Reading substitutions in a minibinder against an HD/PDEase domain

The target is an HD/PDEase domain-containing protein from Phycisphaerae.

Target sequence: MTLFSADGMPGGRVVGAEGAFFQEAVNYAARAHRSQLRKDGNTPYVAHVVRCAMTVSWVFGCDDKLAILAAILHDTIEDTTTDYDDIAERFGVGVADCVAALTKNMAMPELPREREYDQRIASGPWQARLVKLADVYENLCDLGDMPAEQRAKKTSDALDRARRALKLAQGERASNAAIARGCEALEKLVATF

Starting binder: MTAEELVKVFEEKLKKDKRFKPVRKPRSKRKYKSFKFVLKDDKGNPLGVLNINLNYAPTIKSEEEAKKIAKEAMEYMKKKKKKK

This is the structural model for those sequences.
């Protein structure tokens, strides 16, 4: 029985080799996001989630498979017709729980919604907090193509989101090396603005 | 209110704006329950998806509150997608 495997994939078996499993998740996200573009109006949205996964693995130095899969899939419930069961059945309940924690509740007015979102991330799996660090890291990196008239506002909003993500992860820096590396990387990036 | 009551409020609002279509899937018995609808352009291309977490339906105290939430969510979706 491998439902609670040592590689952090609870409730499901990874299909194929580890590299093939990442390919399946990227294929799924690419299909789910196929009509969605980044703010530049040109780049397919799947670039964002792949860059988040690369940020988790390469910049934060984290090889946790659940975190990497969650990064690839983190916007699928929020932005596509994907639901929790689609993720749970394909990638396991641990990945699905992490993506659900990263999904905003649109049945709430905006201000309570943002607070509820932060609370869910804070109480969710540690991988959700790491993926959030990667998400805001990637968004900061992507600011360079904005029109000058919008850049100051968009930069301020992105820095605020980065500070919120750091606050959510702060309590784990001493006990979780991936979180510590993620926080350090994001702080260094924030300092360049 | 119940999850079914909240879905019915959203469906009633959706039929007033034909660009919004509910996503019809069997409802999950798992812990994260959602209702989604797709905003489409005049050619039928999807512009985006709005996700509603039904687990919070019990915190909504009246049908009038649910109608306000539905109206605001639909207007948010239209505004967000027009700013590309």
């Amino acid at each position: 029985m491998t439902l609670f495997s040592a590689d952090g994939m609870p409730g499901g078996r990874v299909v194929g080799a580890e590299g093939a499993f990442f390919q399946e998740a990227v294929n799924y996200a690419a299909r789910a996001h196929r009509s969605q573009l980044r703010k530049d109006g040109n780049t397919p949205y799947v670039a964002h989630v792949v860059r988040c996964a690369m940020t988790v693995s390469w910049v934060f130095g984290c090889d946790d498979k659940l975190a990497i899969l969650a990064a690839i899939l983190h916007d699928t419930i929020e932005d596509t017709t994907t639901d929790y069961d689609d993720i749970a059945e394909r990638f396991g309940v641990g990945v699905a729980d992490c993506v659900a924690a990263l999904t905003k509740n649109m049945a709430m007015p905006e201000l309570p919604r943002e607070r509820e979102y932060d609370q869910r991330i804070a109480s969710g799996p540690w991988q959700a907090r790491l993926v959030k660090l990667a998400d805001v890291y990637e968004n900061l990196c992507d600011l360079g193509d904005m029109p000058a008239e919008q850049r100051a506002k968009k930069t301020s909003d992105a820095l605020d989101r980065a500070r919120r993500a750091l606050k959510l992860a702060q309590g784990e820096r001493a006990s979780n090396a991936a979180i510590a590396r993620g926080c350090e990387a994001l702080e260094k990036l924030v300092a360049t603005f | 209110m119940t999850a079914e009551e909240l879905v019915k409020v959203f469906e009633e609002k959706l039929k007033k704006d034909k660009r919004f279509k509910p996503v019809r899937k069997p409802r999950s018995k798992r812990k994260y329950k959602s209702f989604k609808f797709v905003l489409k352009d005049d050619k039928g291309n999807p512009l985006g998806v709005l996700n509603i977490n039904l687990n919070y339906a019990p915190t909504i105290k009246s049908e009038e509150e649910a109608k306000k939430i539905a109206k605001e969510a639909m207007e948010y979706m239209k505004k967000k997608k027009k700013k590309k």

Every structure and outcome here reflects how a computer model sees the interface, and none is a laboratory measurement.

Problem 1. The starting binder is the first reference, the design to beat. Its loop residue Tyr32 rests against target Ile77, Tyr84 and Ala100. Its Lys36, on strand 2, hydrogen-bonds to the backbone of target Ile77, Thr80 and Thr82. What follows from changing tyrosine 32 to isoleucine and lysine 36 to arginine?

Solution. The pair is expected to reduce affinity greatly, so the reference stays. No reliable bound arrangement emerges. Losing the ring or disturbing the lysine's hydrogen bonds could be responsible, and this trial cannot separate the two.

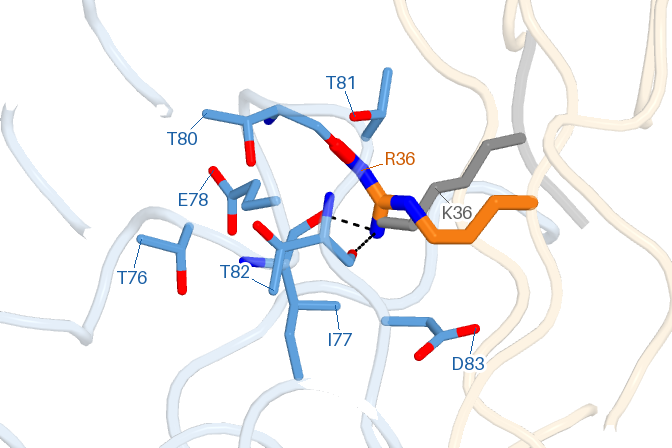
Lysine 36 to arginine, with the old side chain gray, the new one orange and target residues blue, including Ile77, Thr80 and Thr82. Here and below, any dashes link polar atoms that lie close in one sampled model; a bond that most other predictions lack is treated as absent in the text.

Problem 2. Binder Lys31, in a loop, touches target Tyr84 and forms a salt bridge with Asp97. Binder Ile52, on strand 3, contacts target Ala107. How does the design fare with lysine 31 to arginine and isoleucine 52 to glutamine?

Solution. It is predicted to bind far more weakly and is discarded. The binder cannot be placed with confidence. Arginine keeps the charge, whereas glutamine brings a polar group to a nonpolar contact, but neither substitution is tested alone.

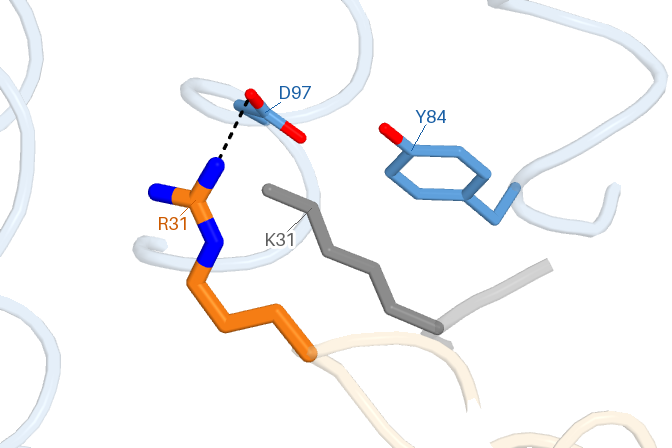
Lysine 31 to arginine, beside target Tyr84 and Asp97.

Problem 3. What happens with tyrosine 32 to leucine alone, replacing the binder ring that meets target Ile77, Tyr84 and Ala100?

Solution. This substitution is predicted to be very harmful, and Tyr32 stays. The model finds no convincing complex. Leucine is hydrophobic too, so the site probably needs something more specific, such as tyrosine's shape or hydroxyl.

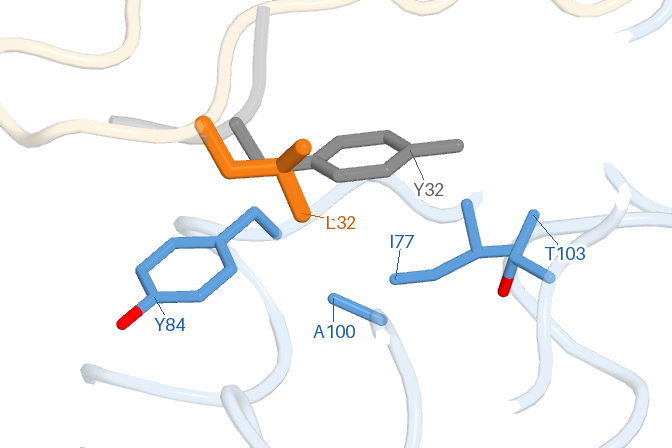
Tyrosine 32 to leucine, among target Ile77, Tyr84, Ala100 and Thr103.

Problem 4. Binder loop residue Arg30 lies against target Asp85 and forms a salt bridge with it. What is the effect of arginine 30 to tyrosine?

Solution. The variant is predicted to bind more tightly and becomes the reference. Tyr30 still touches target Asp85 and also reaches Tyr84, Ala88 and Val93. Covering this partly nonpolar helical surface with a ring seems to outweigh losing both the arginine's salt bridge and the one from binder Lys31 to target Asp97.

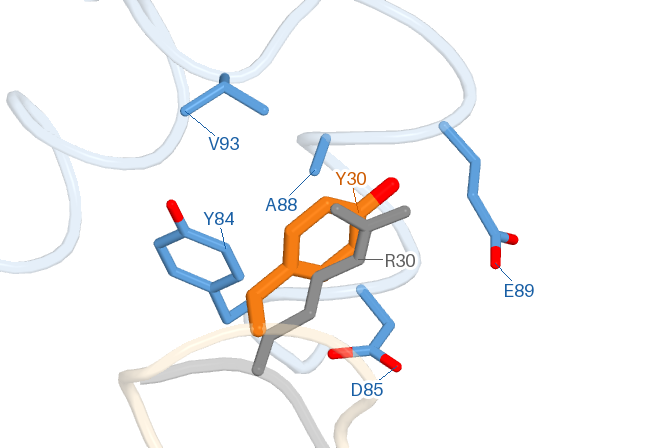
Arginine 30 to tyrosine, with target Tyr84, Asp85, Ala88 and Val93.

Problem 5. On strand 3, binder Leu50 leans on target Met106. What does leucine 50 to methionine do?

Solution. It is expected to enhance affinity, and Met50 joins Tyr30 in the reference. The side chain keeps the same partner, while binder Asn51 loses its backbone hydrogen bond to target Met106. Flexible, unbranched methionine may fit more comfortably, though the contacts alone do not explain the gain.

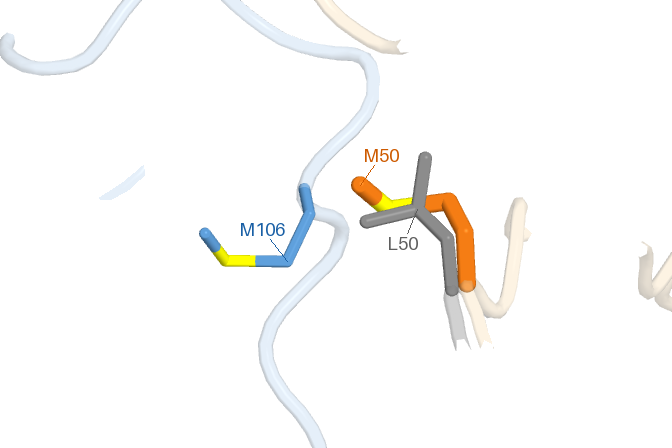
Leucine 50 to methionine, next to target Met106.

Problem 6. Binder Val49, also on strand 3, meets target loop residues Asp79 and Thr80. How does valine 49 to isoleucine compare?

Solution. The extra carbon is predicted to be very harmful, so Val49 remains. Ile49 touches target Thr80 and Thr81 and leaves Asp79. The shift suggests there is little spare room against this loop.

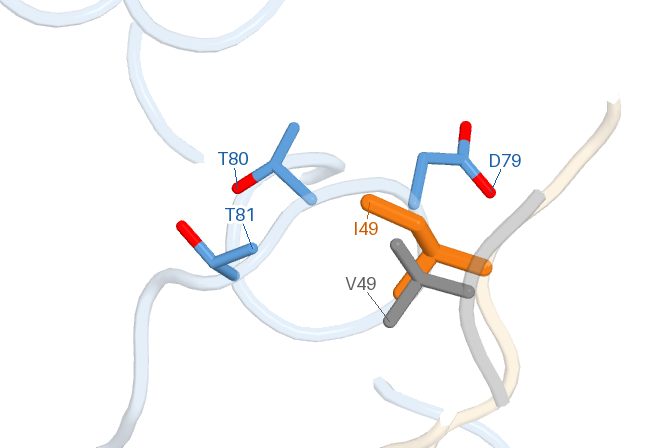
Valine 49 to isoleucine, by target Asp79, Thr80 and Thr81.

Problem 7. Binder Tyr30 covers target Tyr84, Asp85, Ala88 and Val93, while binder Lys36 bonds to the backbone of target Ile77, Thr80 and Thr82. What comes of tyrosine 30 to aspartate with lysine 36 to tyrosine?

Solution. Together they are expected to reduce affinity sharply, and neither is kept. The binder's position becomes uncertain. Aspartate may repel target Asp85, and tyrosine cannot mimic lysine's ammonium group, so either could contribute.

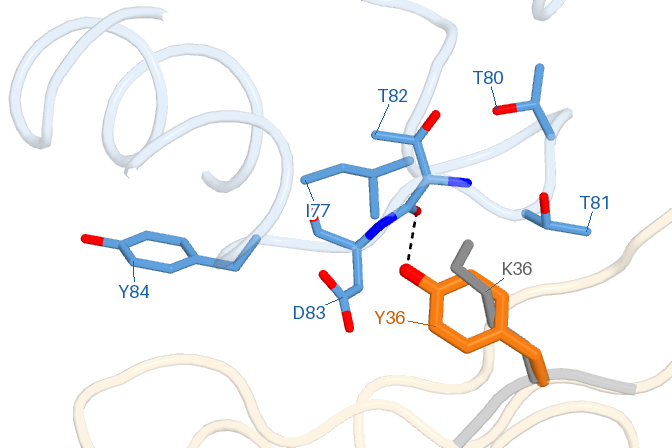
Lysine 36 to tyrosine, near target Ile77, Thr80, Thr82 and Asp83.

Problem 8. Binder Ile52 sits on strand 3 against target Ala107. What if the only substitution is isoleucine 52 to alanine?

Solution. The design is predicted to bind much more weakly, leaving the reference unchanged. No dependable complex is modelled. Because the target's alanine is so small, the binder probably has to supply the nonpolar bulk at this contact.

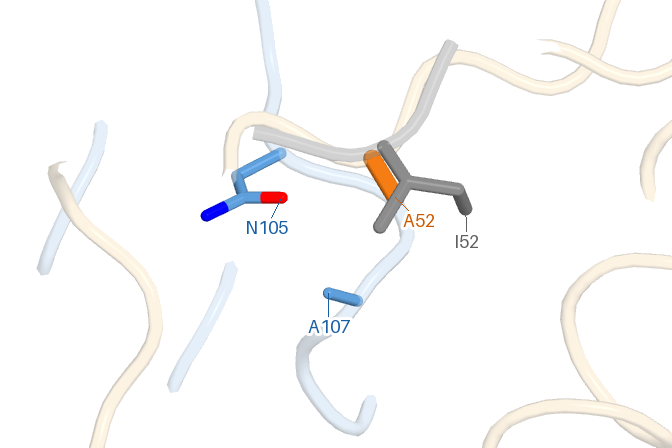
Isoleucine 52 to alanine, with target Asn105 and Ala107.

Problem 9. The binder's loop residue Tyr30 lies over target Tyr84, Asp85, Ala88 and Val93. How does tyrosine 30 to tryptophan fare?

Solution. It is predicted to be harmful, and Tyr30 is retained. Trp30 touches the same residues. Binder Lys31 regains its salt bridge to target Asp97, but binder Arg24 loses a hydrogen bond to the backbone of target Thr81. The larger ring may shift the surrounding loop unfavorably.

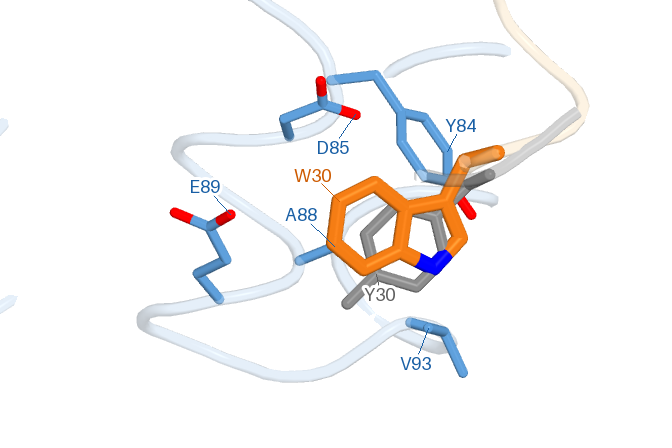
Tyrosine 30 to tryptophan, over target Tyr84, Asp85, Ala88 and Val93.

Problem 10. Binder Ser34, on strand 2, only grazes target Asp83. What results from serine 34 to glutamate?

Solution. The substitution is expected to reduce affinity greatly and is dropped. Glu34 hydrogen-bonds to the backbone of target Tyr84 but presses its negative charge against Asp83, making repulsion a likely cause. Elsewhere, binder Asn51 recovers its backbone bond to target Met106, and binder Tyr56 loses hold of target Glu116.

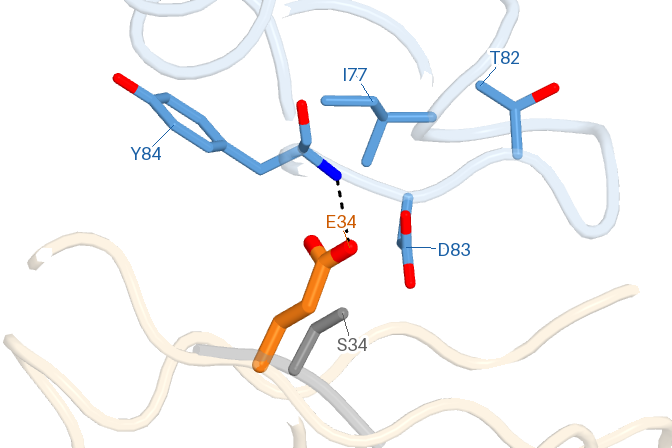
Serine 34 to glutamate, beside target Asp83 and Tyr84.

Problem 11. On strand 3, binder Asn51 lightly brushes target Ile77, Glu78, Thr103, Lys104 and Met106. What does asparagine 51 to phenylalanine bring?

Solution. This variant is predicted to bind far more weakly, so Asn51 stays. Phe51 packs against target Ile77, Thr103 and Lys104 and makes a backbone hydrogen bond with Met106, while binder Lys36 loses contact with target Asp83. The ring may crowd a partly polar site, at a cost its added contacts do not repay.

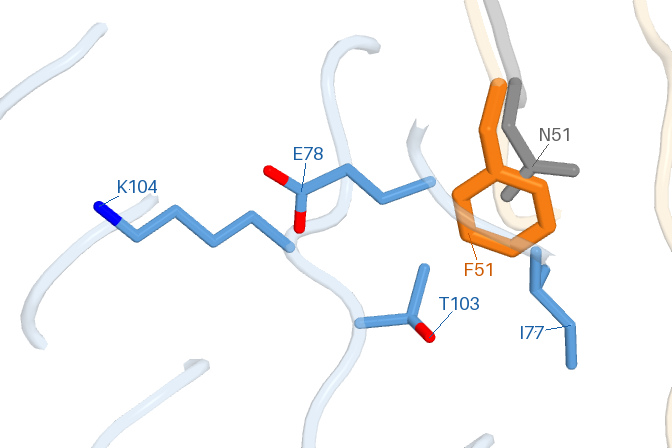
Asparagine 51 to phenylalanine, among target Ile77, Glu78, Thr103 and Lys104.

Problem 12. In a binder loop, Arg27 forms salt bridges with target Asp83 and Asp86, and the backbone of binder Lys29 hydrogen-bonds to target Asp85. What happens with arginine 27 to serine and lysine 29 to tyrosine?

Solution. The combination is predicted to be very harmful and is set aside. The model cannot settle on a binding position. Removing two positive charges beside an acidic patch is a plausible cause, although the share of each is unknown.

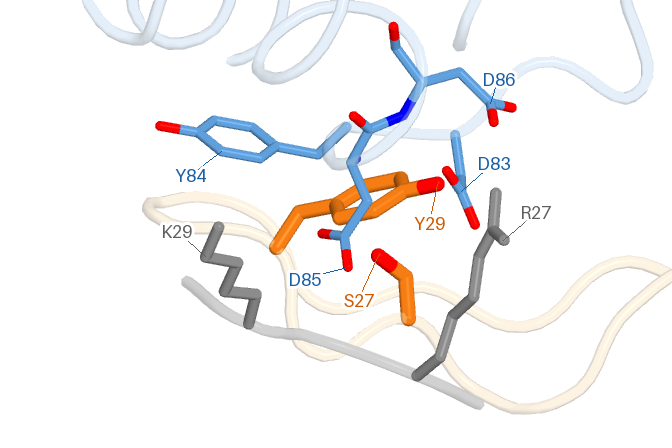
Arginine 27 to serine and lysine 29 to tyrosine, overlaid on the reference pose near target Asp83, Asp85 and Asp86.

Problem 13. From helix 2, binder Ile69 contacts target Ala107. What is the effect of isoleucine 69 to tyrosine?

Solution. Tyrosine here is expected to reduce affinity, and the reference stands. Tyr69 keeps target Ala107 and adds Pro109, so the contacts give no clear explanation. A compact aliphatic side chain may simply fit better.

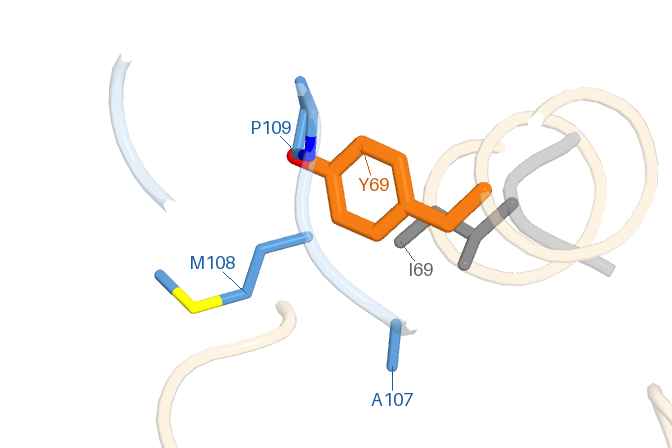
Isoleucine 69 to tyrosine, by target Ala107, Met108 and Pro109.

Problem 14. Binder loop residue Tyr56 rests on target Glu116 and hydrogen-bonds to both it and Arg120. How does tyrosine 56 to arginine compare?

Solution. The design is predicted to bind much more weakly, and Tyr56 is kept. Arg56 forms a salt bridge with target Glu116 and a backbone hydrogen bond to Asn105, but the bond to target Arg120 disappears. A neutral ring probably suits this mixed-charge site better than another positive group.

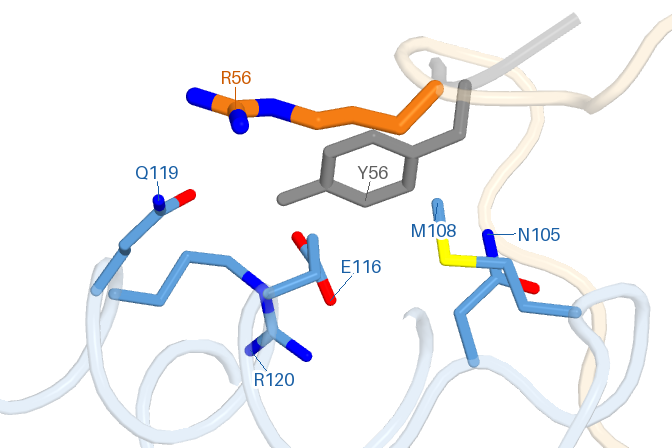
Tyrosine 56 to arginine, with target Asn105, Glu116 and Arg120.

Problem 15. In the current reference, binder Tyr32 reaches from its loop to target Tyr84 and Ala100. What follows from tyrosine 32 to phenylalanine?

Solution. Removing just the hydroxyl is predicted to be very harmful, so tyrosine stays. As with leucine, no trustworthy complex appears. The hydroxyl therefore seems important, although the modelled contacts show no hydrogen bond from it to the target.

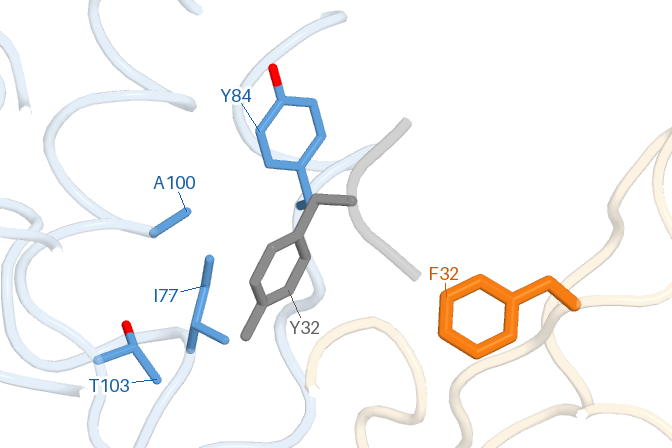
Tyrosine 32 to phenylalanine, overlaid on the reference pose among target Ile77, Tyr84, Ala100 and Thr103.

Problem 16. Binder Val23, in a loop, touches target Thr81. What does valine 23 to leucine do?

Solution. It is expected to reduce affinity greatly and is not carried forward. Leu23 still touches target Thr81, leaving the loss unexplained by contacts. The longer side chain may alter the spacing between the two loops.

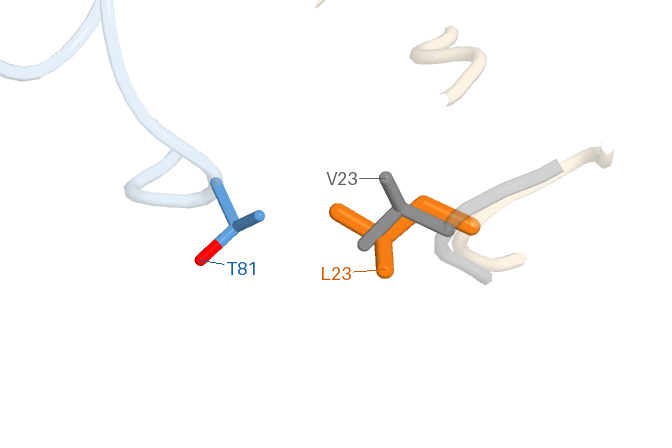
Valine 23 to leucine, next to target Thr81.

Problem 17. Binder loop residue Arg24 hydrogen-bonds to the backbone of target Thr81 and forms a salt bridge with Asp83. Binder Lys81, on helix 2, has no lasting contact with the target. What comes of arginine 24 to isoleucine with lysine 81 to tyrosine?

Solution. The pair is predicted to be helpful, and both enter the reference. Neither new residue consistently touches the target. Instead, binder Lys25 now bonds to the backbone of target Thr81, lies against Asp83 and pairs with Asp86, while binder Arg27 loses its salt bridges. A rearranged loop may explain the gain, but neither substitution can be credited alone.

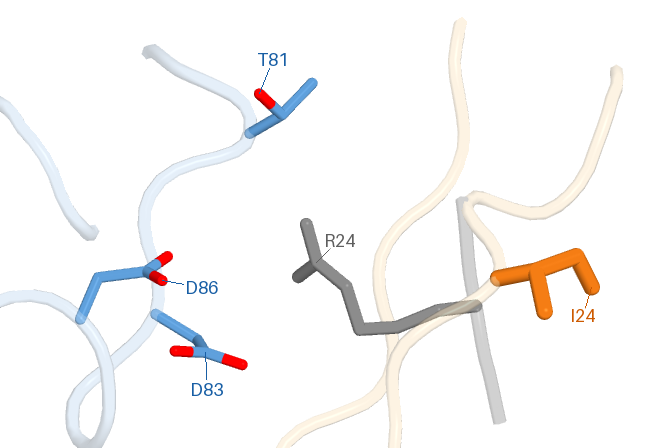
Arginine 24 to isoleucine, near target Thr81, Asp83 and Asp86.

Problem 18. On strand 3, binder Val49 now touches target Thr80, and binder Asn53 touches target Asn105. How does the design fare with valine 49 to isoleucine and asparagine 53 to aspartate?

Solution. It is predicted to bind more weakly, so the reference holds. Ile49 spans target Asp79, Thr80 and Thr81. Binder Asp53 adds a backbone hydrogen bond to target Asn105 and a salt bridge to Arg120, but binder Tyr30 loses target Glu89 and binder Asn51 loses target Ile77. Crowding by Ile49 would fit trial 6, though the aspartate's own effect is unknown.

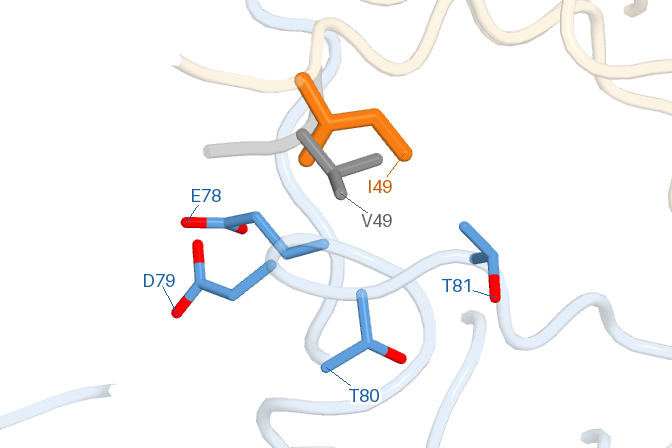
Valine 49 to isoleucine, along target Glu78, Asp79, Thr80 and Thr81.

The best design is the reference from trial 17, which is predicted to bind far more tightly than the start, with a confidently modelled interface. It carries arginine 24 to isoleucine, arginine 30 to tyrosine, leucine 50 to methionine and lysine 81 to tyrosine.

Final binder: MTAEELVKVFEEKLKKDKRFKPVIKPRSKYKYKSFKFVLKDDKGNPLGVMNINLNYAPTIKSEEEAKKIAKEAMEYMKKKYKKK

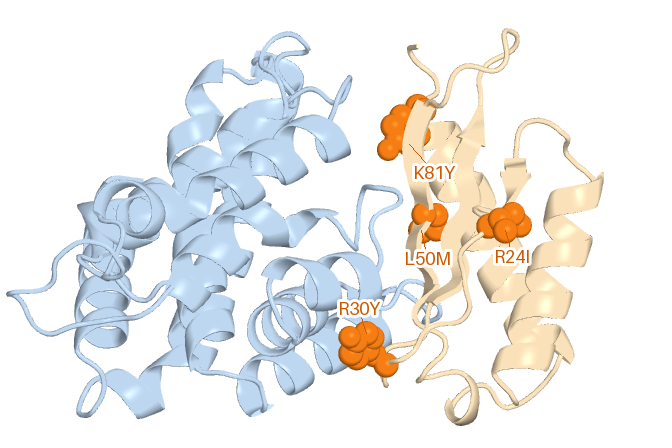
The final complex, with the target pale blue, the binder pale orange and side chains that differ from the start as orange spheres.

The predictions favor a binder with tyrosines at 30 and 32, covering the helical surface around target Tyr84, and another at 56, facing target Glu116. Against target Met106 and Ala107, they favor nonpolar, nonaromatic side chains: the binder's Met50, Ile52 and Ile69. The preferred design also keeps binder Lys36 bonded to the target's loop backbone, and binder Lys25 and Lys29 paired with target Asp86 and Glu89, although no trial isolates these lysines.

The predictions disfavor enlarging the binder's Val23, Val49 or Asn51, shrinking its Ile52, replacing its interface tyrosines even with similar residues, and placing a negative charge beside target Asp83. Across these trials, a matching size and chemistry is a better guide to predicted affinity than an added contact or salt bridge.